# Fitting a nanobody to a carrier domain protein

How can a binder cover exposed hydrophobic side chains while satisfying the carboxylates beside them? That is the problem posed by this largely helical site on a carrier domain-containing protein from a Candidatus Rokubacteria bacterium.

Target: MVPKPTEIGEALERFLRSAFSIREGDSGFDRDAQLYDSGFVDSAGVVELIDFLESTFDVGLQDDDVFSDEFTTINGISAIVHQRLATRVSPDEATGTDAARVAPPDR

Starting nanobody: EVQLVESGGGLVQPGGSLRLSCVGSGRIFGFNIMGWYRQAPGQEPEFLARILNDVLTSYADSVKGRFTISRDLAKSTVYLQMDYLKPEDTAVYYCNARTSSGKEEAWGQGTQVTVSS

Backbone model:
């Protein structure tokens, strides 16, 4: 069973609002809000969020998922979870964005 | 502006250990992801380790079990403990910091690590 990205996002939003006491109408919290940069999710909260996603959707998140730029908003996380459930993953595609990061400054 | 300064490099014998430090200064808050890379002469840069805040870590296969990244958020410092060093670990080691969104990123100047008899 593969839930739609919007269904994943709905469950994730409910979890975040409950776990971090985010009320309706709180300024700046929506499905595109930057969860870490804005302070909605702290260090301990990141672990709880990953545990929630993996247990709720029976999905195994990889390092490239968790450290990606997309893993910073409800919408981005929902897309990642959906893609994992849709069996898009190939082991040969394990080179993430960090592996492709720019070379250190010229010396 | 964010500035990163690495330290702790040097000469060490095979099998030895070193601990690198990277101190951030300036506008460092919000840089939730820090990491370490290395580059040997004539080679492409190599990702080694990264840490989200001070809790979630990820390592390149080449260094798993030998290298440990950690971070002290209060000191704005990230560490790389390197154990069981080998000659192929010889390189310049660079610290990296970025915001989770990837919109801002900073690199240190590098510190030389040389593993030789």
């Amino acid at each position: 069973m593969v839930p739609k990205p919007t269904e994943i996002g709905e469950a994730l939003e409910r979890f975040l609002r409950s776990a971090f006491s985010i009320r309706e109408g709180d300024s700046g919290f929506d499905r595109d809000a930057q969860l870490y940069d804005s302070g909605f999710v702290d260090s301990a909260g990141v672990v709880e969020l990953i545990d929630f996603l993996e247990s709720t959707f029976d999905v195994g998140l990889q390092d490239d998922d968790v450290f990606s730029d997309e893993f910073t908003t409800i919408n981005g996380i929902s897309a990642i979870v959906h893609q994992r459930l849709a069996t898009r993953v190939s082991p040969d595609e394990a080179t993430g964005t960090d592996a492709a990061r720019v070379a250190p400054p010229d010396r | 502006e964010v500035q990163l300064v690495e330290s702790g490099g040097g000469l060490v014998q095979p099998g030895g250990s070193l601990r690198l430090s990277c101190v951030g200064s300036g506008r460092i808050f919000g840089f939730n992801i820090m990491g370490w890379y290395r580059q040997a002469p004539g080679q492409e840069p190599e990702f080694l380790a990264r840490i989200l805040n001070d809790v979630l870590t990820s390592y390149a296969d080449s260094v798993k079990g030998r290298f440990t990244i950690s971070r002290d958020l209060a000191k704005s410092t990230v560490y790389l403990q390197m154990d069981y060093l080998k000659p192929e670990d010889t390189a310049v080691y660079y610290c990296n910091a970025r915001t989770s969104s990837g919109k801002e990123e900073a690199w240190g100047q590098g510190t030389q690590v040389t593993v030789s008899s």

Numbering runs sequentially along each chain, without an antibody scheme. Structures and the effects of substitutions are all computed, not measured. The starting nanobody is the first running best.

## R50→L

Q: Binder R50, in CDR2, forms salt bridges with target D64 and D98 and rests on F67. What do you predict for complex formation with R50→L?

A: It is predicted to be disfavoured, and no reliable pose emerges. Leucine probably fails to replace the charge pairing.

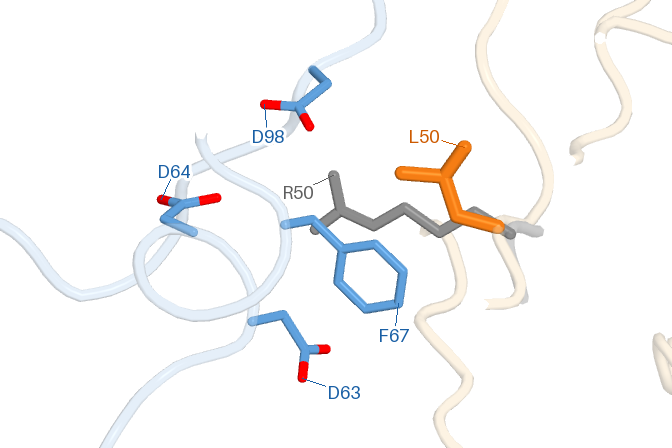
R50→L near target D63, D64, F67 and D98, with the old side chain gray, the new orange and target residues blue. Throughout, dashed lines are the polar contacts of just the one model drawn; some don't hold up in repeat predictions, and the text doesn't count them.

## G30→P, L52→P, S58→N, R98→Q

Q: Binder G30 grazes target D37, L52 contacts V46 and F67, S58 hydrogen-bonds to D63, and R98 binds D69 and the F67 backbone. What do these substitutions do to the complex?

A: They greatly weaken it in the prediction, leaving the pose uncertain. Proline backbone constraints or the lost charge could be responsible.

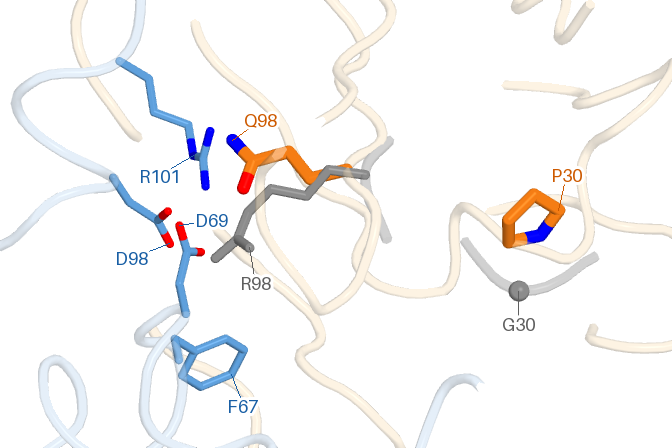
R98→Q and G30→P overlaid on the earlier pose, with target F67, D69, D98 and R101.

## N53→L, L56→Y

Q: In CDR2, binder N53 hydrogen-bonds to target S43, and L56 touches V46. How does this variant fare against the running best?

A: Far better, by prediction, and it becomes the running best. Binder L53 meets target D42, while Y56 covers I50, D63, V66 and F67 and hydrogen-bonds to D63. Tyrosine plausibly suits this mixed surface, though neither substitution is tested alone.

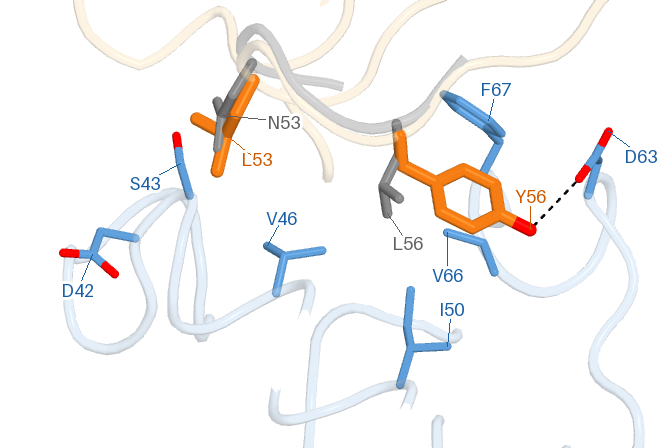
L56→Y and N53→L among target D42, S43, V46, I50, D63, V66 and F67.

## N96→R

Q: Binder N96, in CDR3, has no consistent target contact. I need something at least as good as the running best. Does N96→R clear that bar?

A: Yes, it is predicted to surpass it and is carried forward. The arginine only brushes target R101, which does not explain the gain. Elsewhere, binder N32 and S100 gain hydrogen bonds to the target's Y36 backbone and D37, respectively, suggesting an indirect effect.

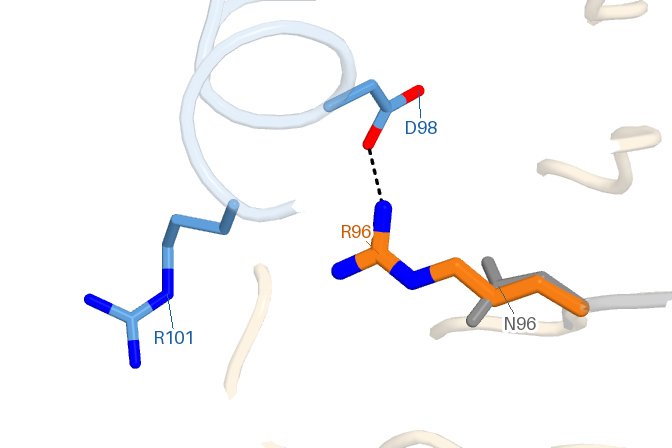
N96→R near target D98 and R101, with the old binder overlaid on the new pose.

## L52→A, Y56→F, R96→N, S100→W

Q: Binder L52 contacts target Y36, V46 and F67, Y56 and S100 hydrogen-bond to D63 and D37 respectively, and R96 grazes R101. Are these substitutions good or bad for binding?

A: Very bad, the prediction says, with no dependable pose. Two hydroxyls disappear, L52 shrinks and the earlier R96 gain is reversed, so the causes cannot be separated.

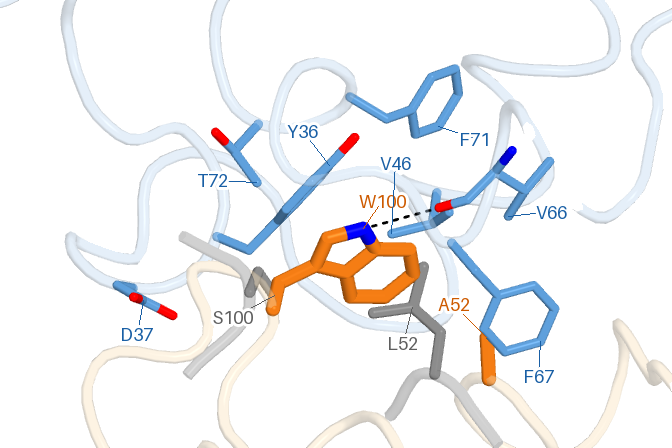
S100→W and L52→A near target Y36, D37, V46, F67 and T72.

## N32→Y, T57→N

Q: Binder N32, in CDR1, hydrogen-bonds to target D37 and the Y36 backbone, while T57 skims D63 and F67. What do you predict for complex formation?

A: It is predicted to be strongly disfavoured. Binder Y32 retains the target Y36 contacts but loses the D37 bond, and S100 and S101 also lose bonds to D37. The ring may disturb this polar network.

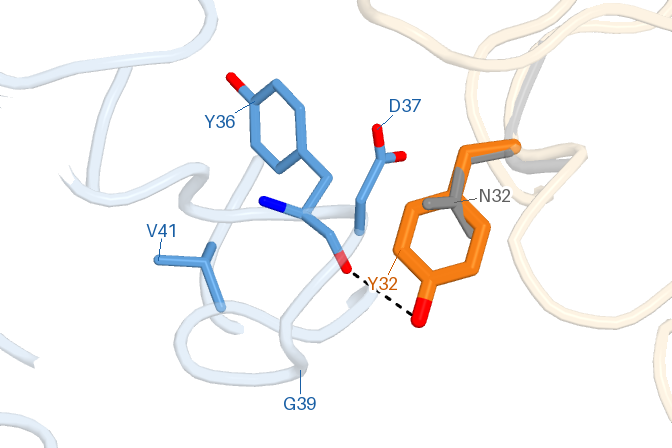
N32→Y beside target Y36, D37, G39 and V41.

## R50→W

Q: Binder R50 pairs with target D64 and D98 and lies against F67. What does R50→W do to the strength of the complex?

A: It sharply reduces the predicted strength. Tryptophan keeps the target F67 contact but forms neither salt bridge. As with leucine, hydrophobicity apparently cannot replace charge.

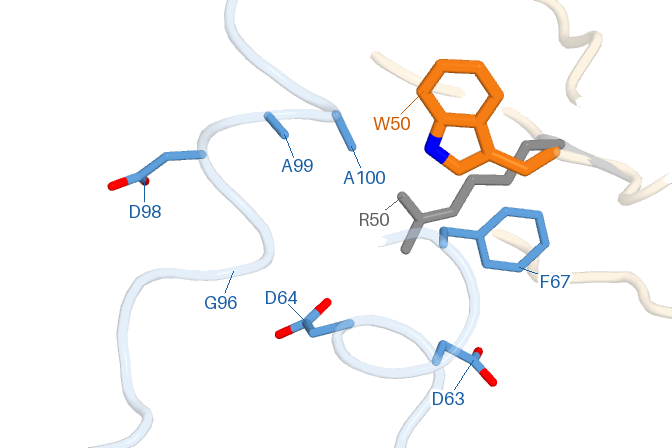
R50→W near target D63, D64, F67 and D98.

## G30→S, I33→F, L53→Y, S101→N

Q: Binder G30 grazes target D37, I33 touches F67, L53 touches D42, and S101 hydrogen-bonds to D37. How does this variant compare with the running best?

A: It is predicted to fare better and takes over as the running best. Binder F33 spans target Y36 and F67, while Y53 contacts Y36, D42, S43 and V46 and hydrogen-bonds to the V41 backbone. Broader packing may outweigh the D37 bonds lost at binder position 101.

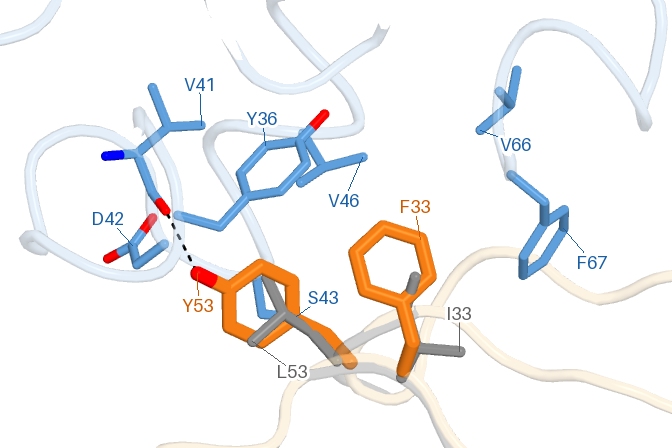
L53→Y and I33→F among target Y36, V41, D42, S43, V46 and F67.

## R50→I, D54→Q, R98→L, S100→L

Q: Binder R50 and R98 pair with target D64 and D69, while D54 and S100 hydrogen-bond to S43 and D37, respectively. Does this variant at least match the running best?

A: No, it is predicted to fall far short, without a credible pose. Removing both salt bridges probably contributes.

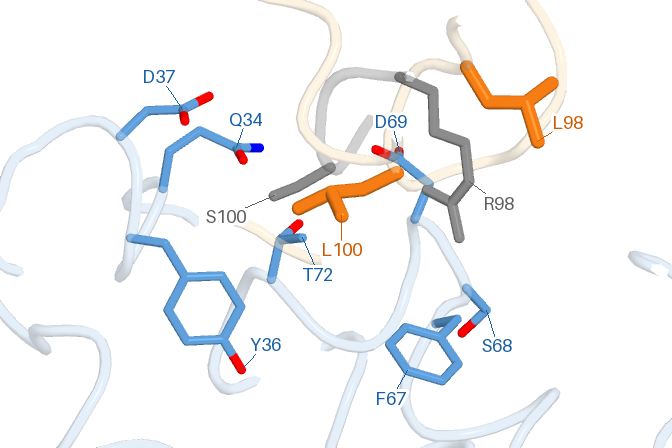
S100→L and R98→L near target Y36, D37, F67, D69 and T72.

## D54→N, T57→L, R96→N, S100→A

Q: Binder D54 hydrogen-bonds to target S43, T57 skims D63 and F67, R96 touches V102, and S100 bonds to D37 through side chain and backbone. Good or bad for binding?

A: Bad, in the prediction. Binder N54 only grazes target S43, N96 loses V102, and A100 keeps its packing and backbone bond but lacks the hydroxyl. Several small losses may add up.

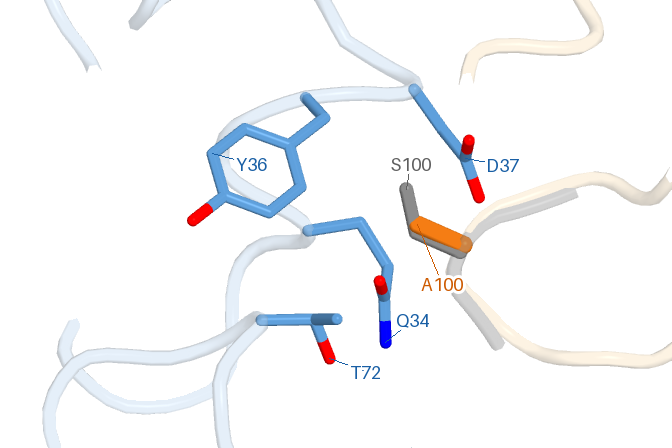
S100→A beside target Q34, Y36, D37 and T72.

## F33→W, R96→G

Q: Binder F33 contacts target Y36 and F67, and R96 touches V102. How should these substitutions affect complex formation?

A: It is predicted to be heavily disfavoured. Binder W33 and L52 both lose target Y36, and G96 makes no lasting contact. The indole may fit poorly, or glycine may loosen CDR3.

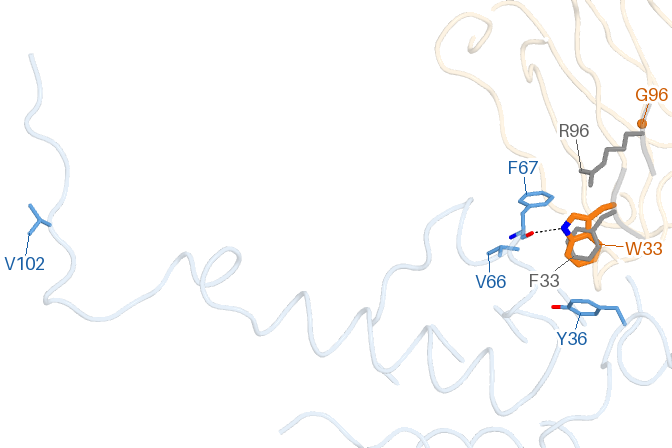
F33→W and R96→G with target Y36, V66, F67 and V102.

## Y53→L, S100→A

Q: Binder Y53 spans target Y36, D42, S43 and V46 and bonds to the V41 backbone, while S100 bonds to D37. What happens to the strength of the complex?

A: It is predicted to weaken. Binder L53 retains only target D42, and A100 again lacks the side-chain bond to D37. Either loss could matter.

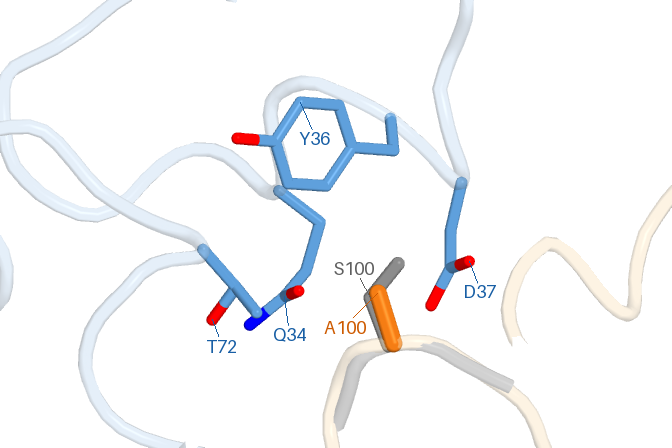
S100→A with target Q34, Y36, D37 and T72.

## R50→S, Y53→T, R98→Y, N101→S

Q: Binder R50 and R98 pair with target D64 and D69, Y53 covers the patch around V46, and N101 brushes Q34, D37 and D69. How does this variant fare?

A: Far worse than the running best, by prediction, and no trustworthy pose is found. Losing both arginines is again a likely contributor.

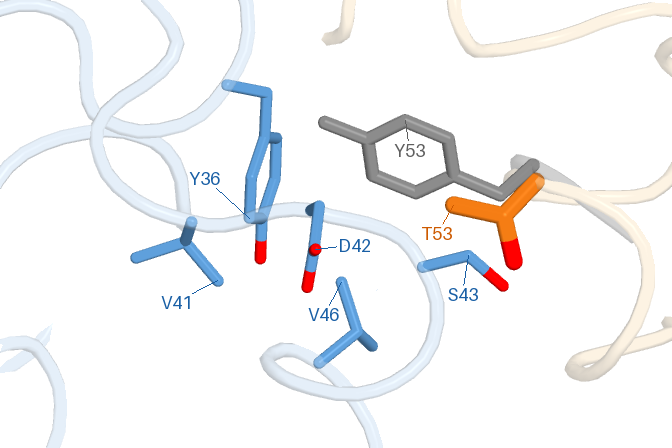
Y53→T overlaid on the earlier pose, with target Y36, V41, D42, S43 and V46.

## N32→S, F33→Y, S100→Y, N101→I

Q: Binder N32 and N101 lightly touch target D37, F33 contacts Y36 and F67, and S100 meets Y36, D37 and T72. Is this variant at least as good as the running best?

A: No, it is predicted to fall well below it. Binder I101 gains packing against target Q34 and D37, but positions 33, 52 and 100 all lose Y36, and L52 and Y53 lose V46. The added bulk may displace the loops.

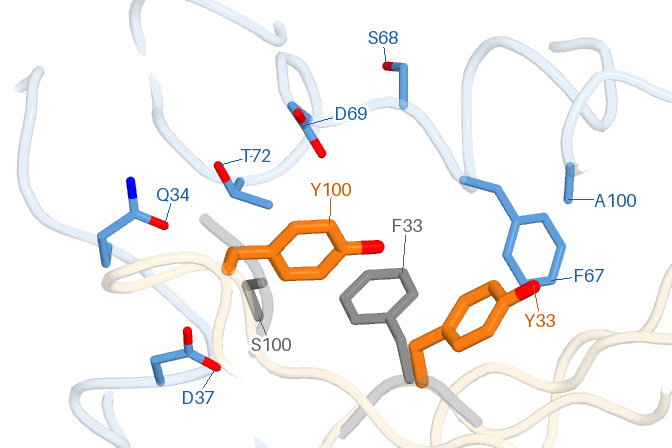
S100→Y and F33→Y near target Q34, D37, F67, D69 and T72.

## Y53→L, Y56→L

Q: Binder Y53 and Y56 pack broadly and hydrogen-bond to the target's V41 backbone and D63, respectively. Is replacing both with leucine good or bad for binding?

A: Neither, the prediction suggests, and the running best stays. Both bonds vanish and the leucines cover less, though both touch target V46 and binder N32 regains Y36. The contacts do not fully explain the tie, which suggests these tyrosines are replaceable and hints that S100→A hurt the Y53→L, S100→A variant.

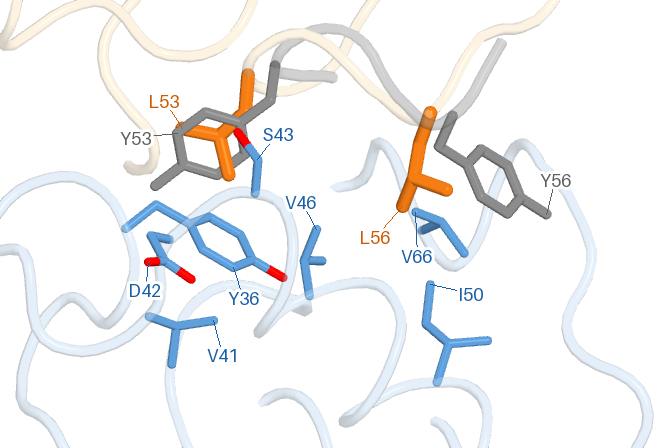
Y53→L and Y56→L near target Y36, V41, D42, V46, I50 and V66.

## R50→Y, T99→S

Q: Binder R50 pairs with target D64 and rests on F67, while T99 grazes D37. What do you predict for complex formation?

A: It is predicted to be strongly disfavoured. Binder Y50 contacts target D63, V66 and F67, but the pose moves and L52 and Y53 lose Y36. The salt bridge probably helps position the nanobody.

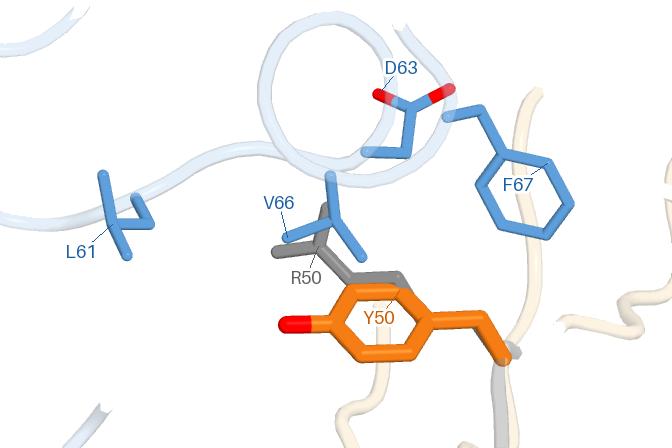
R50→Y near target L61, D63, V66 and F67, with the old binder overlaid on the new pose.

## What this target wants

The overall best carries G30→S, I33→F, N53→Y, L56→Y, N96→R and S101→N. It is predicted to bind far better than the start, with a confidently modelled interface.

Final nanobody: EVQLVESGGGLVQPGGSLRLSCVGSGRIFSFNFMGWYRQAPGQEPEFLARILYDVYTSYADSVKGRFTISRDLAKSTVYLQMDYLKPEDTAVYYCRARTSNGKEEAWGQGTQVTVSS

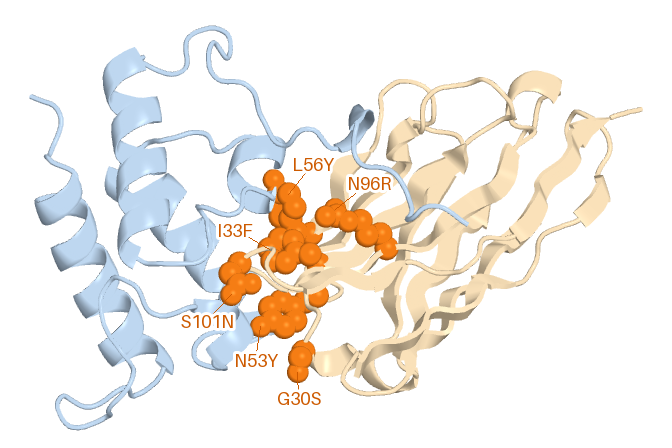
The final complex, with the target pale blue, the binder pale orange and substituted side chains as orange spheres.

The predictions favour hydrophobic packing bordered by charge pairs. Binder F33, L52, Y53, V55 and Y56 cover the target surface around Y36, V46 and F67, with leucines tolerated together at 53 and 56. Framework P45, Y94 and W107 meet the target's tail around P104.

The clearest preference is for binder R50 opposite target D64, since every variant replacing it fares worse. Arginine is also favoured at binder position 96, for less obvious reasons. Evidence from combined substitutions supports keeping binder R98 against target D69 and a small hydroxyl side chain at 100 against D37.

The predictions argue against exchanging these arginines for neutral residues and, more tentatively, against bulky side chains at binder positions 32 and 100 or rings larger than phenylalanine at 33.